Side-chain replacements in a minibinder against a YbaK domain protein

The target is a YbaK/aminoacyl-tRNA synthetase-associated domain-containing protein, and the design is a minibinder of 67 residues.

Target sequence: MTGMMNEDLLKKYLEETGVWYRFIEKKETIHTADAAKAAGLELHRVTKNLVSKTNEGEPVLLIIPGDKRVRLKSAAKALGVRRVSLVSFEEAEKISGYPPGGTPSIGHKTRMRTVIDKSLLQYETVYCGGGSRKRLLEIRTEDIIRLNNAIVAEISK

Starting binder sequence: MPEYIYDDKEGGYHIPAEVKPLSEEYILVIAYFAGDKITQKVKYDDSKSLEENVKNGVEQILDNYFI

Folding the sequences together gives this model.
């Protein structure tokens, strides 16, 4: 039961950090728009958590609003690298430790340099993957930034 | 062999794509993105070219990629 183990690992991480959080149970979804609809949430409040790689192969995480697309060149500029590319679903899961559709904004298996889209700072809390395709995690935006040591930049359109 | 390239140089996307007819009203857009093959059903807009319809399908794929 990989999904239940991943949910428990994420909960343990959150408890260890002591951050405020809330889980929202929902039917199984993969895509951000479906997750927002399933949970009765506004799409711009649900994050996309995009596992990517730099031109040198360094894994990186890009966090943007659910109603936006990442600007890969802006992400590369924010990271000080030549290029950033998204990775396959299989590679993303291997890197993050979570399935596509369940990827949280924190607590990943591989520590990643992280860029969060500046527009998300307008919200005190946001929703991200909850460790499985059946759950979302609500967490403070400031804690996402702090726990990842995230770069704040305009990386969505 | 993909017939179409979705190219957004400012956004940094370069995505090969194919199209297949699906019905009288819909096409199936197939994008080869990030090492994955992703499909999108698109309601065909007769006011736009086939290429524009395919471009719209790839954009829907990008909008919905994953959480």
């Amino acid at each position: 039961m990989t999904g239940m183990m991943n949910e428990d690992l994420l909960k343990k991480y959150l408890e260890e950090t002591g951050v405020w959080y809330r889980f929202i149970e929902k039917k199984e979804t993969i895509h951000t728009a479906d997750a927002a609809k399933a949970a009765g949430l506004e799409l711009h409040r649900v994050t996309k958590n995009l596992v990517s790689k730099t031109n040198e192969g360094e894994p990186v995480l890009l966090i943007i609003p659910g109603d936006k697309r990442v600007r890969l060149k802006s992400a590369a500029k924010a990271l000080g690298v030549r290029r950033v590319s998204l990775v396959s679903f299989e590679e993303a899961e291997k890197i993050s430790g979570y399935p596509p559709g369940g990827t949280p904004s924190i607590g990943h298996k591989t520590r990643m340099r992280t860029v969060i889209d500046k527009s998300l700072l307008q919200y005190e809390t946001v929703y991200c993957g909850g460790g499985s395709r059946k759950r979302l995690l609500e967490i403070r935006t400031e804690d996402i930034i702090r726990l990842n040591n995230a770069i704040v930049a305009e990386i969505s359109k | 062999m993909p017939e179409y390239i979705y190219d957004d140089k400012e956004g940094g996307y370069h995505i090969p794509a194919e199209v297949k007819p699906l019905s009288e009203e819909y096409i199936l857009v197939i994008a080869y993105f990030a090492g994955d093959k992703i499909t999108q059903k698109v309601k065909y807009d007769d006011s736009k070219s086939l290429e524009e319809n395919v471009k719209n399908g790839v954009e829907q794929i990008l909008d919905n990629y994953f959480i």

The site on the target has two main parts. One brings together the nonpolar side chains of Ile30, Leu50, Leu86, Phe89 and Pro100, bordered by His31, Thr32 and Gly101, and it receives the binder's C-terminal tail. The other, from Arg69 to Lys73, offers positive charges and backbone hydrogen-bonding groups to the binder's helix, its second strand and the loop preceding that strand.

All structures and binding effects described here are inferred by computation, not observed in experiments. Each variant is compared with the template, meaning the best design so far, which at first is the starting binder.

1. Binder glutamate 10, a loop residue that only grazes target Lys73, is changed to tyrosine. Predicted binding by this variant trails far behind that of the template, and the replacement is dropped. The variant cannot be placed reliably on the target, so contacts offer no explanation. Losing a negative charge beside a positive stretch of the target is one possible cause.

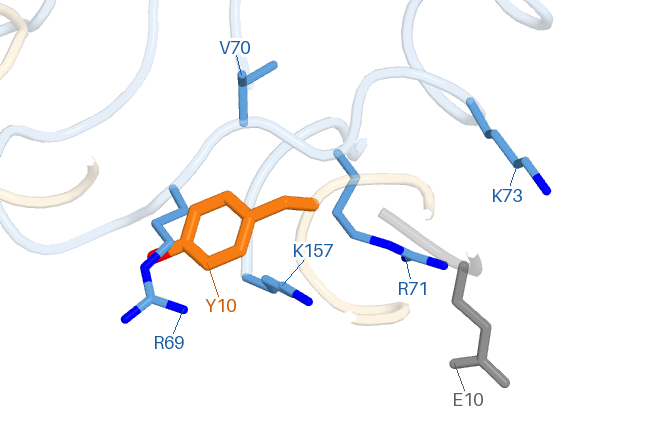
Glutamate 10 (gray) to tyrosine (orange), overlaid on the template's pose, with target residues including Arg71, Lys73 and Lys157 in blue. In every panel, a dashed line is a polar contact in that particular model; the discussion ignores those that don't recur across predictions.

2. Binder isoleucine 67 is changed to glycine. This last residue of the tail rests against target Thr32, Val46 and Gly101, and its backbone hydrogen-bonds to Thr32. It would seem that the replacement leaves predicted affinity about where it was, so the template stays. Glycine retains only a faint contact, with target Leu50, suggesting that the isoleucine side chain contributes little in this template.

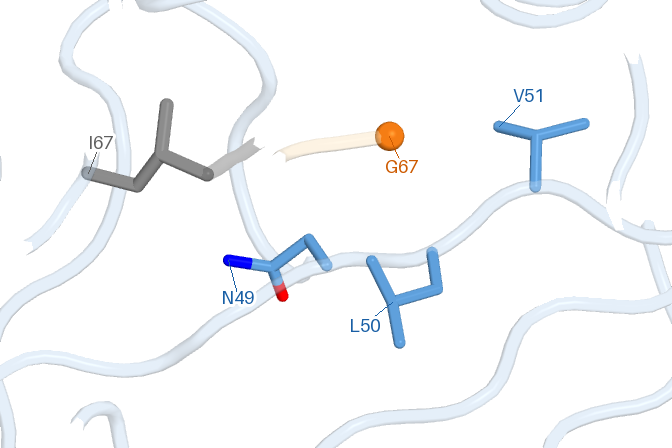
Isoleucine 67 to glycine, with the old binder overlaid on the new pose, near target Asn49, Leu50 and Val51.

3. Binder lysine 9, a loop residue whose backbone hydrogen-bonds to target Lys73, is changed to glutamate. Compared with the template, this is predicted to preserve affinity, and it is not carried forward. The hydrogen bond persists. A contact made through the main chain can survive even a reversal of charge, which probably explains the tolerance.

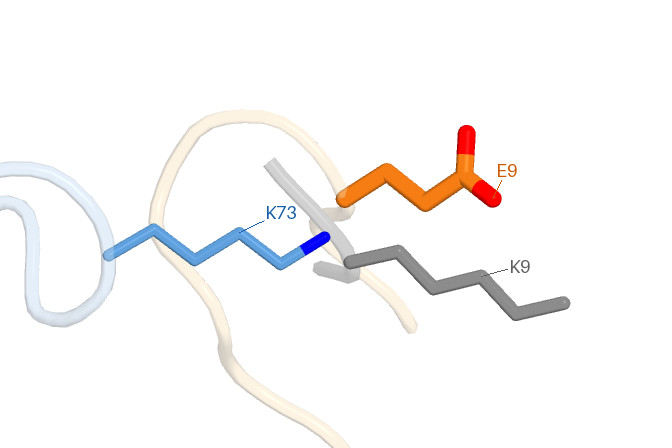
Lysine 9 to glutamate, beside target Lys73.

4. Binder isoleucine 67, in contact with target Thr32, Val46 and Gly101, is changed to leucine. This seems not to matter for modelled binding, and isoleucine stays. Leucine lies against target Ile30, His31 and Gly101, while binder Phe66 leaves target Phe89 and picks up Lys48 and Leu86. The tail apparently has alternative arrangements of similar merit.

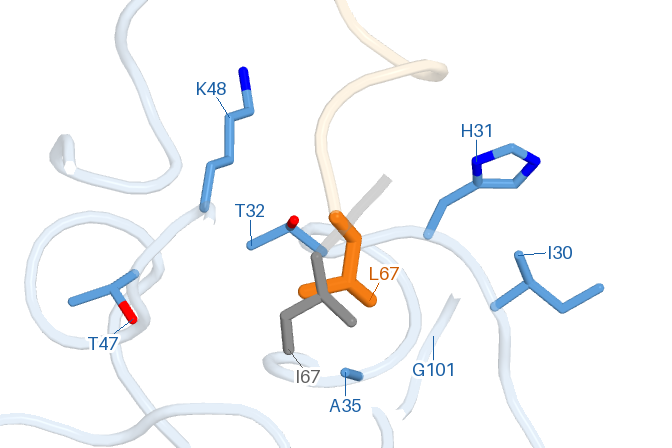
Isoleucine 67 to leucine, with target Ile30, His31, Thr32 and Gly101.

5. Binder phenylalanine 33, which presses on target Leu86 from the third strand, is changed to valine. Predicted binding by this variant far surpasses that of the template, and it becomes the new template. Valine hardly reaches Leu86, and hydrogen bonds from binder Ala34, Tyr65 and Ile67 are lost, so the contacts do not account for the gain. A small, beta-branched residue may suit the strand better, or may let the surrounding interface settle more comfortably.

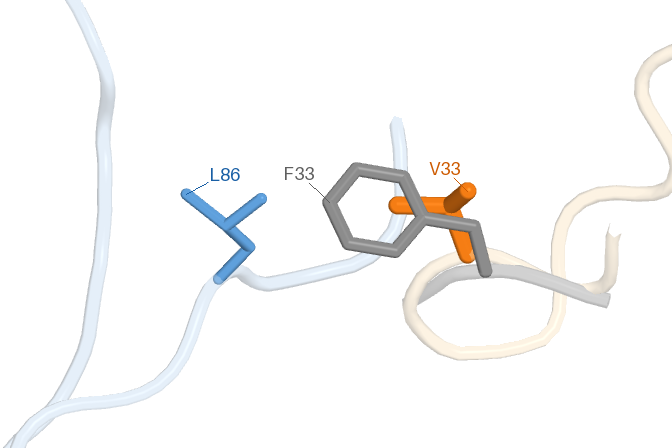
Phenylalanine 33 to valine, beside target Leu86.

6. Binder aspartate 8, a first-strand residue that forms a salt bridge with target Lys157, is changed to glutamate. It would seem that this leaves predicted affinity much lower, so aspartate is retained. No trustworthy bound arrangement emerges for the variant. Since the charge is unchanged, the likely issue is side-chain length or local backbone preference.

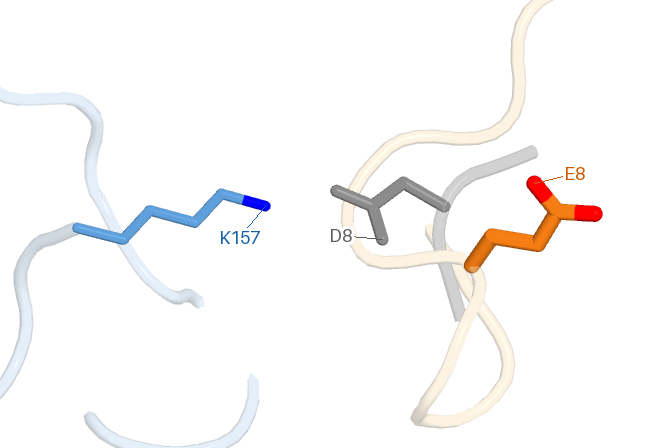
Aspartate 8 to glutamate, with target Lys157.

7. Binder phenylalanine 66, a tail residue that in this template touches target Ile30, His31 and Gly101, is changed to proline. The replacement is predicted to enhance affinity, and it joins Val33 in the template. Proline nestles among target Ile30, His31, Phe89 and Pro100. Binder Asn64 and Tyr65 gain hydrogen bonds to target Ala33 and Thr32 respectively, and binder Glu59 gains a salt bridge with target Arg69. Proline's ring restricts the backbone, plausibly holding the tail in a shape that fits the site.

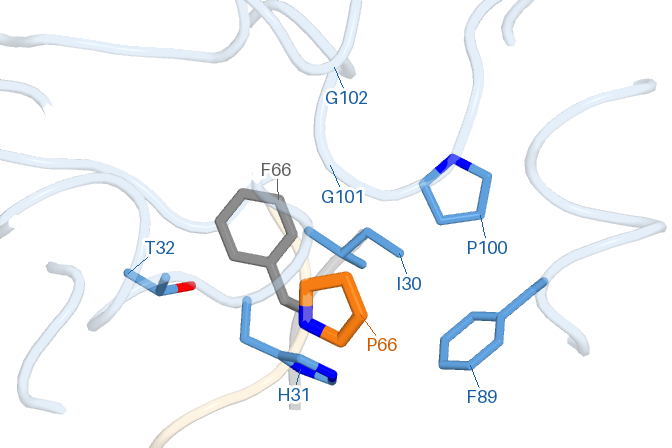
Phenylalanine 66 to proline, among target Ile30, His31, Phe89 and Pro100.

8. Binder valine 33, only lightly in touch with target Leu86, is changed back to phenylalanine. This seems to hurt modelled binding greatly, and valine stays. The ring again meets Leu86, and binder Ala34 recovers its backbone hydrogen bond with target Ser88, but binder Glu59 loses its salt bridge and the tail loses hydrogen bonds to target Ala33 and Thr103. Valine is thus preferred in both backgrounds, perhaps because bulk here shifts how the binder sits.

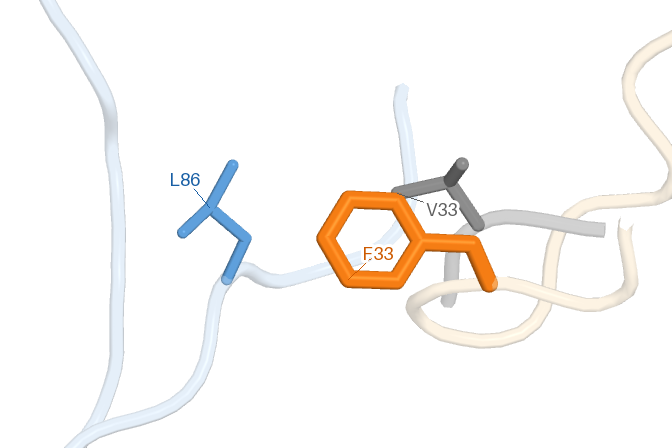
Valine 33 to phenylalanine, beside target Leu86.

9. Binder asparagine 64 is changed to threonine. This tail residue lies against target His31 and hydrogen-bonds to the backbone of target Thr32 and Ala33. Predicted binding by the variant trails that of the template, which is kept. Threonine preserves a main-chain bond to His31 but loses those to Thr32 and Ala33, and other tail contacts lapse too. Its shorter, branched side chain probably cannot reach where the amide does.

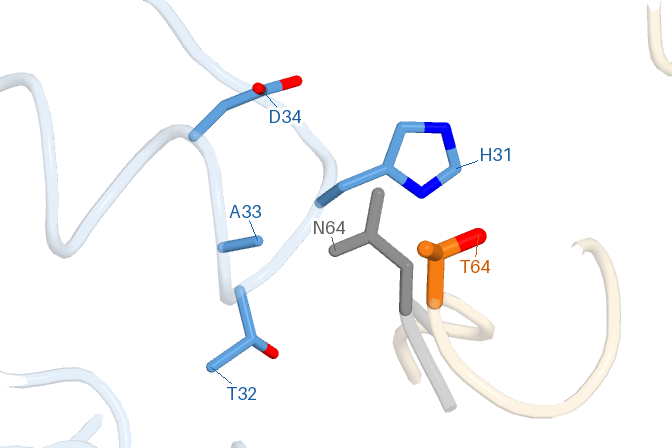
Asparagine 64 to threonine, with target His31, Thr32 and Ala33.

10. Binder glycine 12, a second-strand residue that skims target Leu72 and Lys73, is changed to glutamate. It would seem that this leaves computed affinity far lower, and glycine stays. Glutamate contacts target Arg71, Leu72 and Lys73 and hydrogen-bonds to the backbone there. However, binder Lys9 and Gly11 lose their own backbone bonds to that stretch, and binder Tyr13 loses its packing against target Val70. The added side chain likely disrupts a close approach that glycine permits.

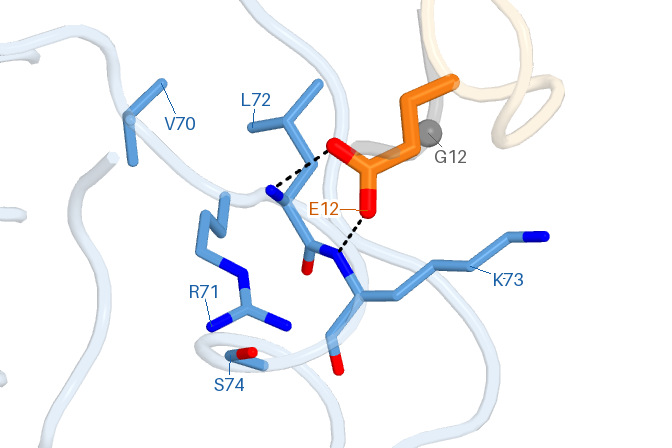
Glycine 12 to glutamate, along target Val70 to Ser74.

11. Binder glutamate 59, a helix residue that lies against target Arg69 and forms a salt bridge with it, is changed to tyrosine. The replacement is predicted to preserve affinity, and the template is unchanged. Tyrosine gives up the salt bridge but still rests on Arg69. Aromatic rings can interact favorably with arginine, which may offset the lost charge pairing.

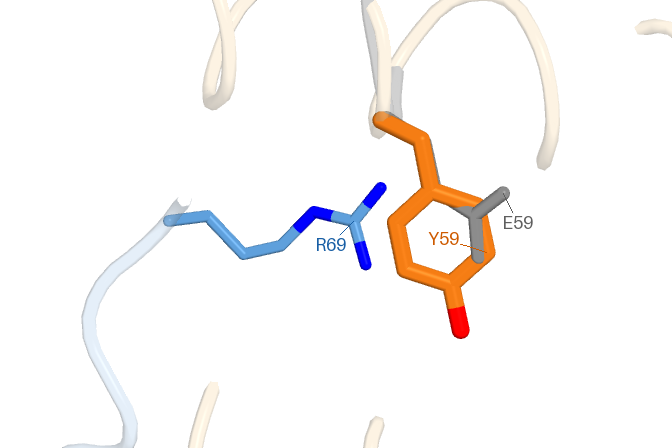
Glutamate 59 to tyrosine, beside target Arg69.

12. Binder tyrosine 13 is changed to phenylalanine. From the second strand, the tyrosine contacts target Arg69, Val70 and Leu72 and hydrogen-bonds to the Val70 backbone. The replacement seems not to matter for predicted binding and is not adopted. Phenylalanine keeps the Val70 and Leu72 contacts without the hydrogen bond, suggesting that the hydroxyl is dispensable.

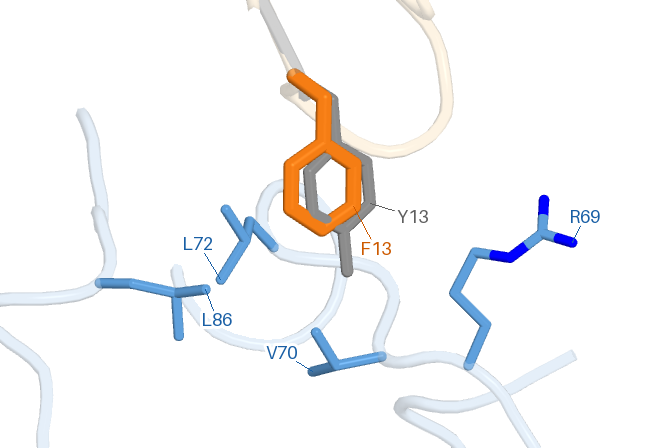
Tyrosine 13 to phenylalanine, with target Arg69, Val70, Leu72 and Leu86.

13. Binder proline 66, seated among target Ile30, His31, Phe89 and Pro100, is changed to threonine. Predicted binding by this variant falls behind that of the template, so proline stays. Threonine hydrogen-bonds to the Ile30 backbone but packs only against Phe89, and binder Tyr65 and Ile67 lose backbone bonds. A polar, more flexible residue probably fits this largely nonpolar patch less well.

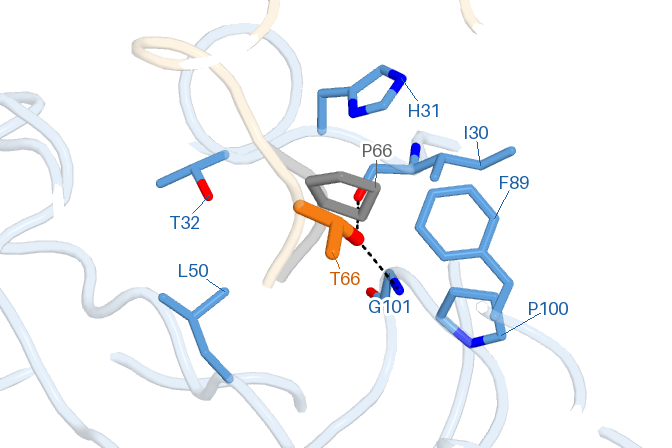
Proline 66 to threonine, among target Ile30, His31, Phe89 and Pro100.

14. Binder glutamate 59, salt-bridged to target Arg69, is changed to tryptophan. It would seem that this leaves predicted affinity lower, and glutamate is retained. Tryptophan lies against Arg69 without a salt bridge. Tyrosine did the same at no evident cost, so the lost charge alone is not the explanation; the larger indole may be harder to accommodate.

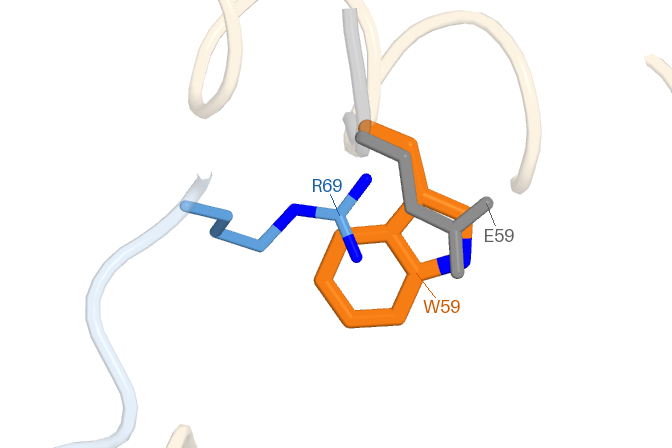
Glutamate 59 to tryptophan, beside target Arg69.

15. Binder histidine 14, a second-strand residue with no persistent target contact, is changed to arginine. Compared with the template, this is predicted to preserve affinity, and histidine stays. Arginine also makes no lasting contact, as expected for a position outside the interface.

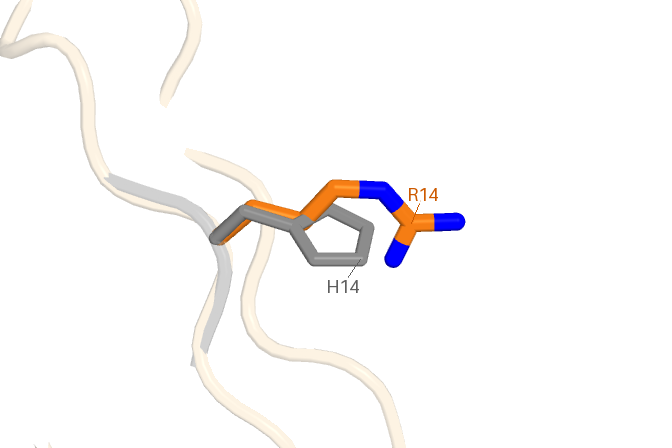
Histidine 14 to arginine, with no target residue near enough to show.

16. Binder tyrosine 65 is changed to tryptophan. This tail residue touches target Leu50, Leu86 and Phe89, and its backbone hydrogen-bonds to target Thr32. The replacement seems to help modelled binding and enters the template alongside Val33 and Pro66. Tryptophan keeps those contacts, extends to target Lys48 and adds a bond between its own backbone and that of Thr32. The broader ring likely covers this nonpolar surface more fully.

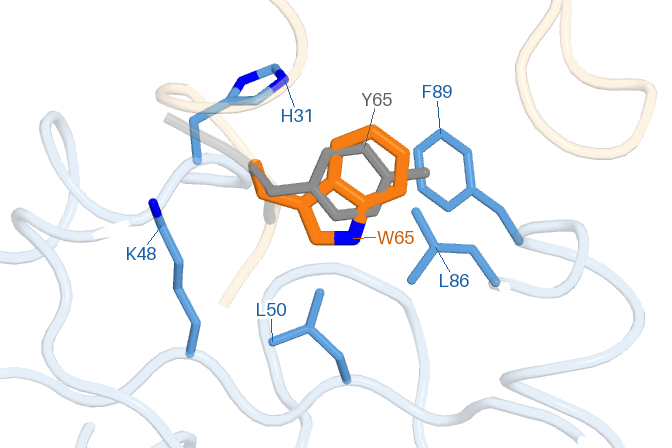
Tyrosine 65 to tryptophan, with target Lys48, Leu50, Leu86 and Phe89.

17. Binder isoleucine 67 is changed to glutamate. The isoleucine now contacts target Thr32, Ala35, Val46 and Gly101, with backbone bonds to Ile30 and Gly101. Predicted binding by the variant trails that of the template, and isoleucine is kept. Glutamate hydrogen-bonds with target Thr32 and Gly101 to Thr103, mostly through its backbone, and touches Leu136, but leaves Ala35 and Val46. Since glycine was tolerated, albeit in an earlier template, partly burying a charge is a likelier cost than lost packing.

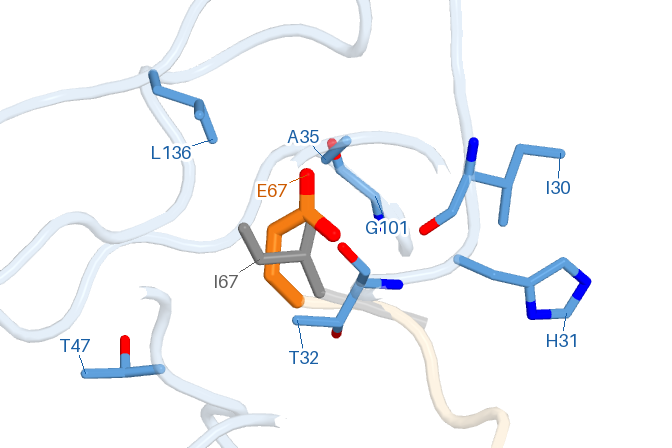
Isoleucine 67 to glutamate, with target Thr32, Ala35, Gly101 and Leu136.

18. Binder proline 66, still against target Ile30, His31, Phe89 and Pro100, is changed back to phenylalanine. It would seem that this leaves predicted affinity much lower, so proline remains. Phenylalanine meets the same residues except His31, and binder Glu59 loses its salt bridge with target Arg69. These modest changes hardly explain so large a drop, which supports the inference that proline's backbone restraint matters.

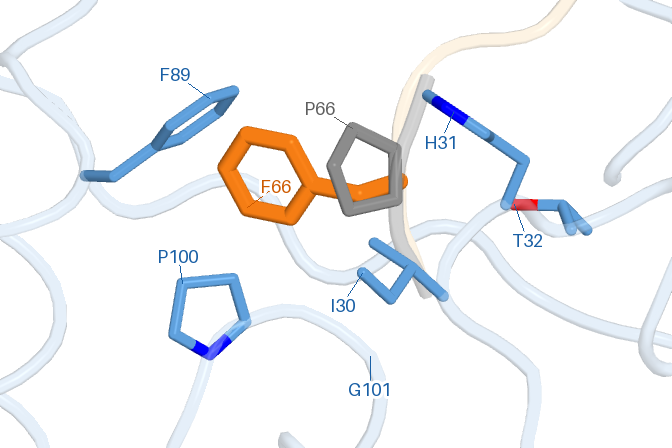
Proline 66 to phenylalanine, among target Ile30, His31, Phe89 and Pro100.

19. Binder glycine 12, in slight contact with target Leu72 and Lys73, is again changed to glutamate, now in the template containing Trp65. This seems to hurt modelled binding severely and is not kept. As before, glutamate engages target Arg71 to Lys73 while binder Lys9, Gly11 and Tyr13 lose contacts. The altered tail apparently cannot compensate for disruption on this side of the site.

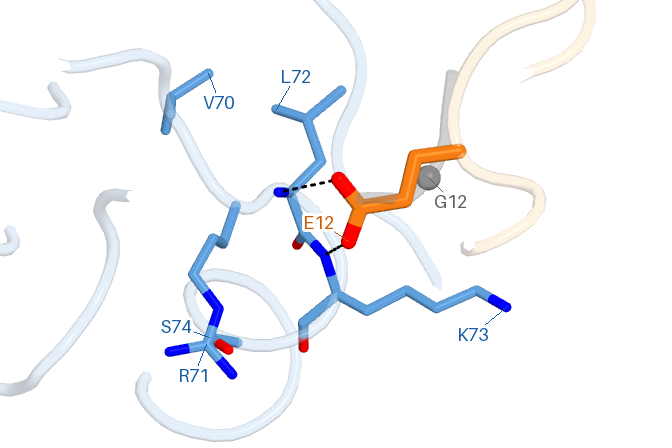
Glycine 12 to glutamate, with target Arg71, Leu72 and Lys73.

The best design overall is variant 16, which combines phenylalanine 33 to valine, phenylalanine 66 to proline and tyrosine 65 to tryptophan. It is predicted to bind far better than the starting binder, and its interface is modelled with confidence.

Final binder sequence: MPEYIYDDKEGGYHIPAEVKPLSEEYILVIAYVAGDKITQKVKYDDSKSLEENVKNGVEQILDNWPI

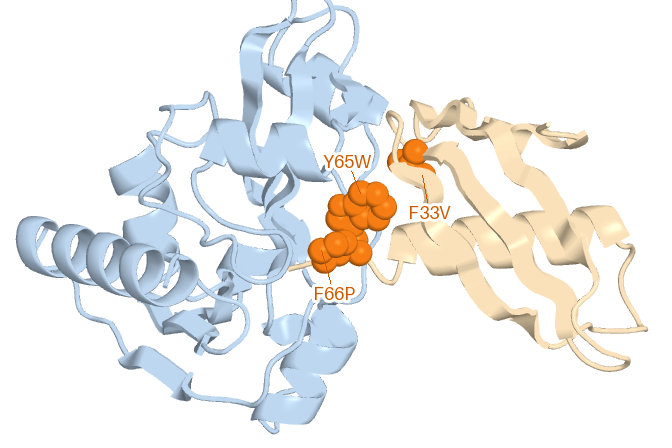
The final complex, with the target pale blue, the binder pale orange and the replaced side chains Val33, Trp65 and Pro66 as orange spheres.

Against this target, the predictions favor a binder whose tail fits the nonpolar patch and hydrogen-bonds along its edge. Tryptophan is preferred to tyrosine at binder position 65, over target Leu50, Leu86 and Phe89. Proline is preferred to phenylalanine or threonine at 66, and asparagine to threonine at 64. Position 67 accepts glycine or leucine in the starting design, whereas glutamate is disfavored in the final one. At binder position 33, beside target Leu86, compact valine is strongly favored over phenylalanine.

Along target Arg69 to Lys73, the predictions favor close backbone contact, with glycine rather than glutamate at binder position 12, and either tyrosine or phenylalanine serving at 13. Target Arg69 pairs with binder Asp63, which was not varied, and with Glu59, where tyrosine is tolerated but tryptophan is not. Binder Asp8 and Glu10 are best retained, although the reasons are uncertain, while positions 9 and 14 tolerate the replacements tried. Extra contacts are not a goal in themselves: the predictions disfavor side chains that gain them while displacing the backbone hydrogen bonds of their neighbors.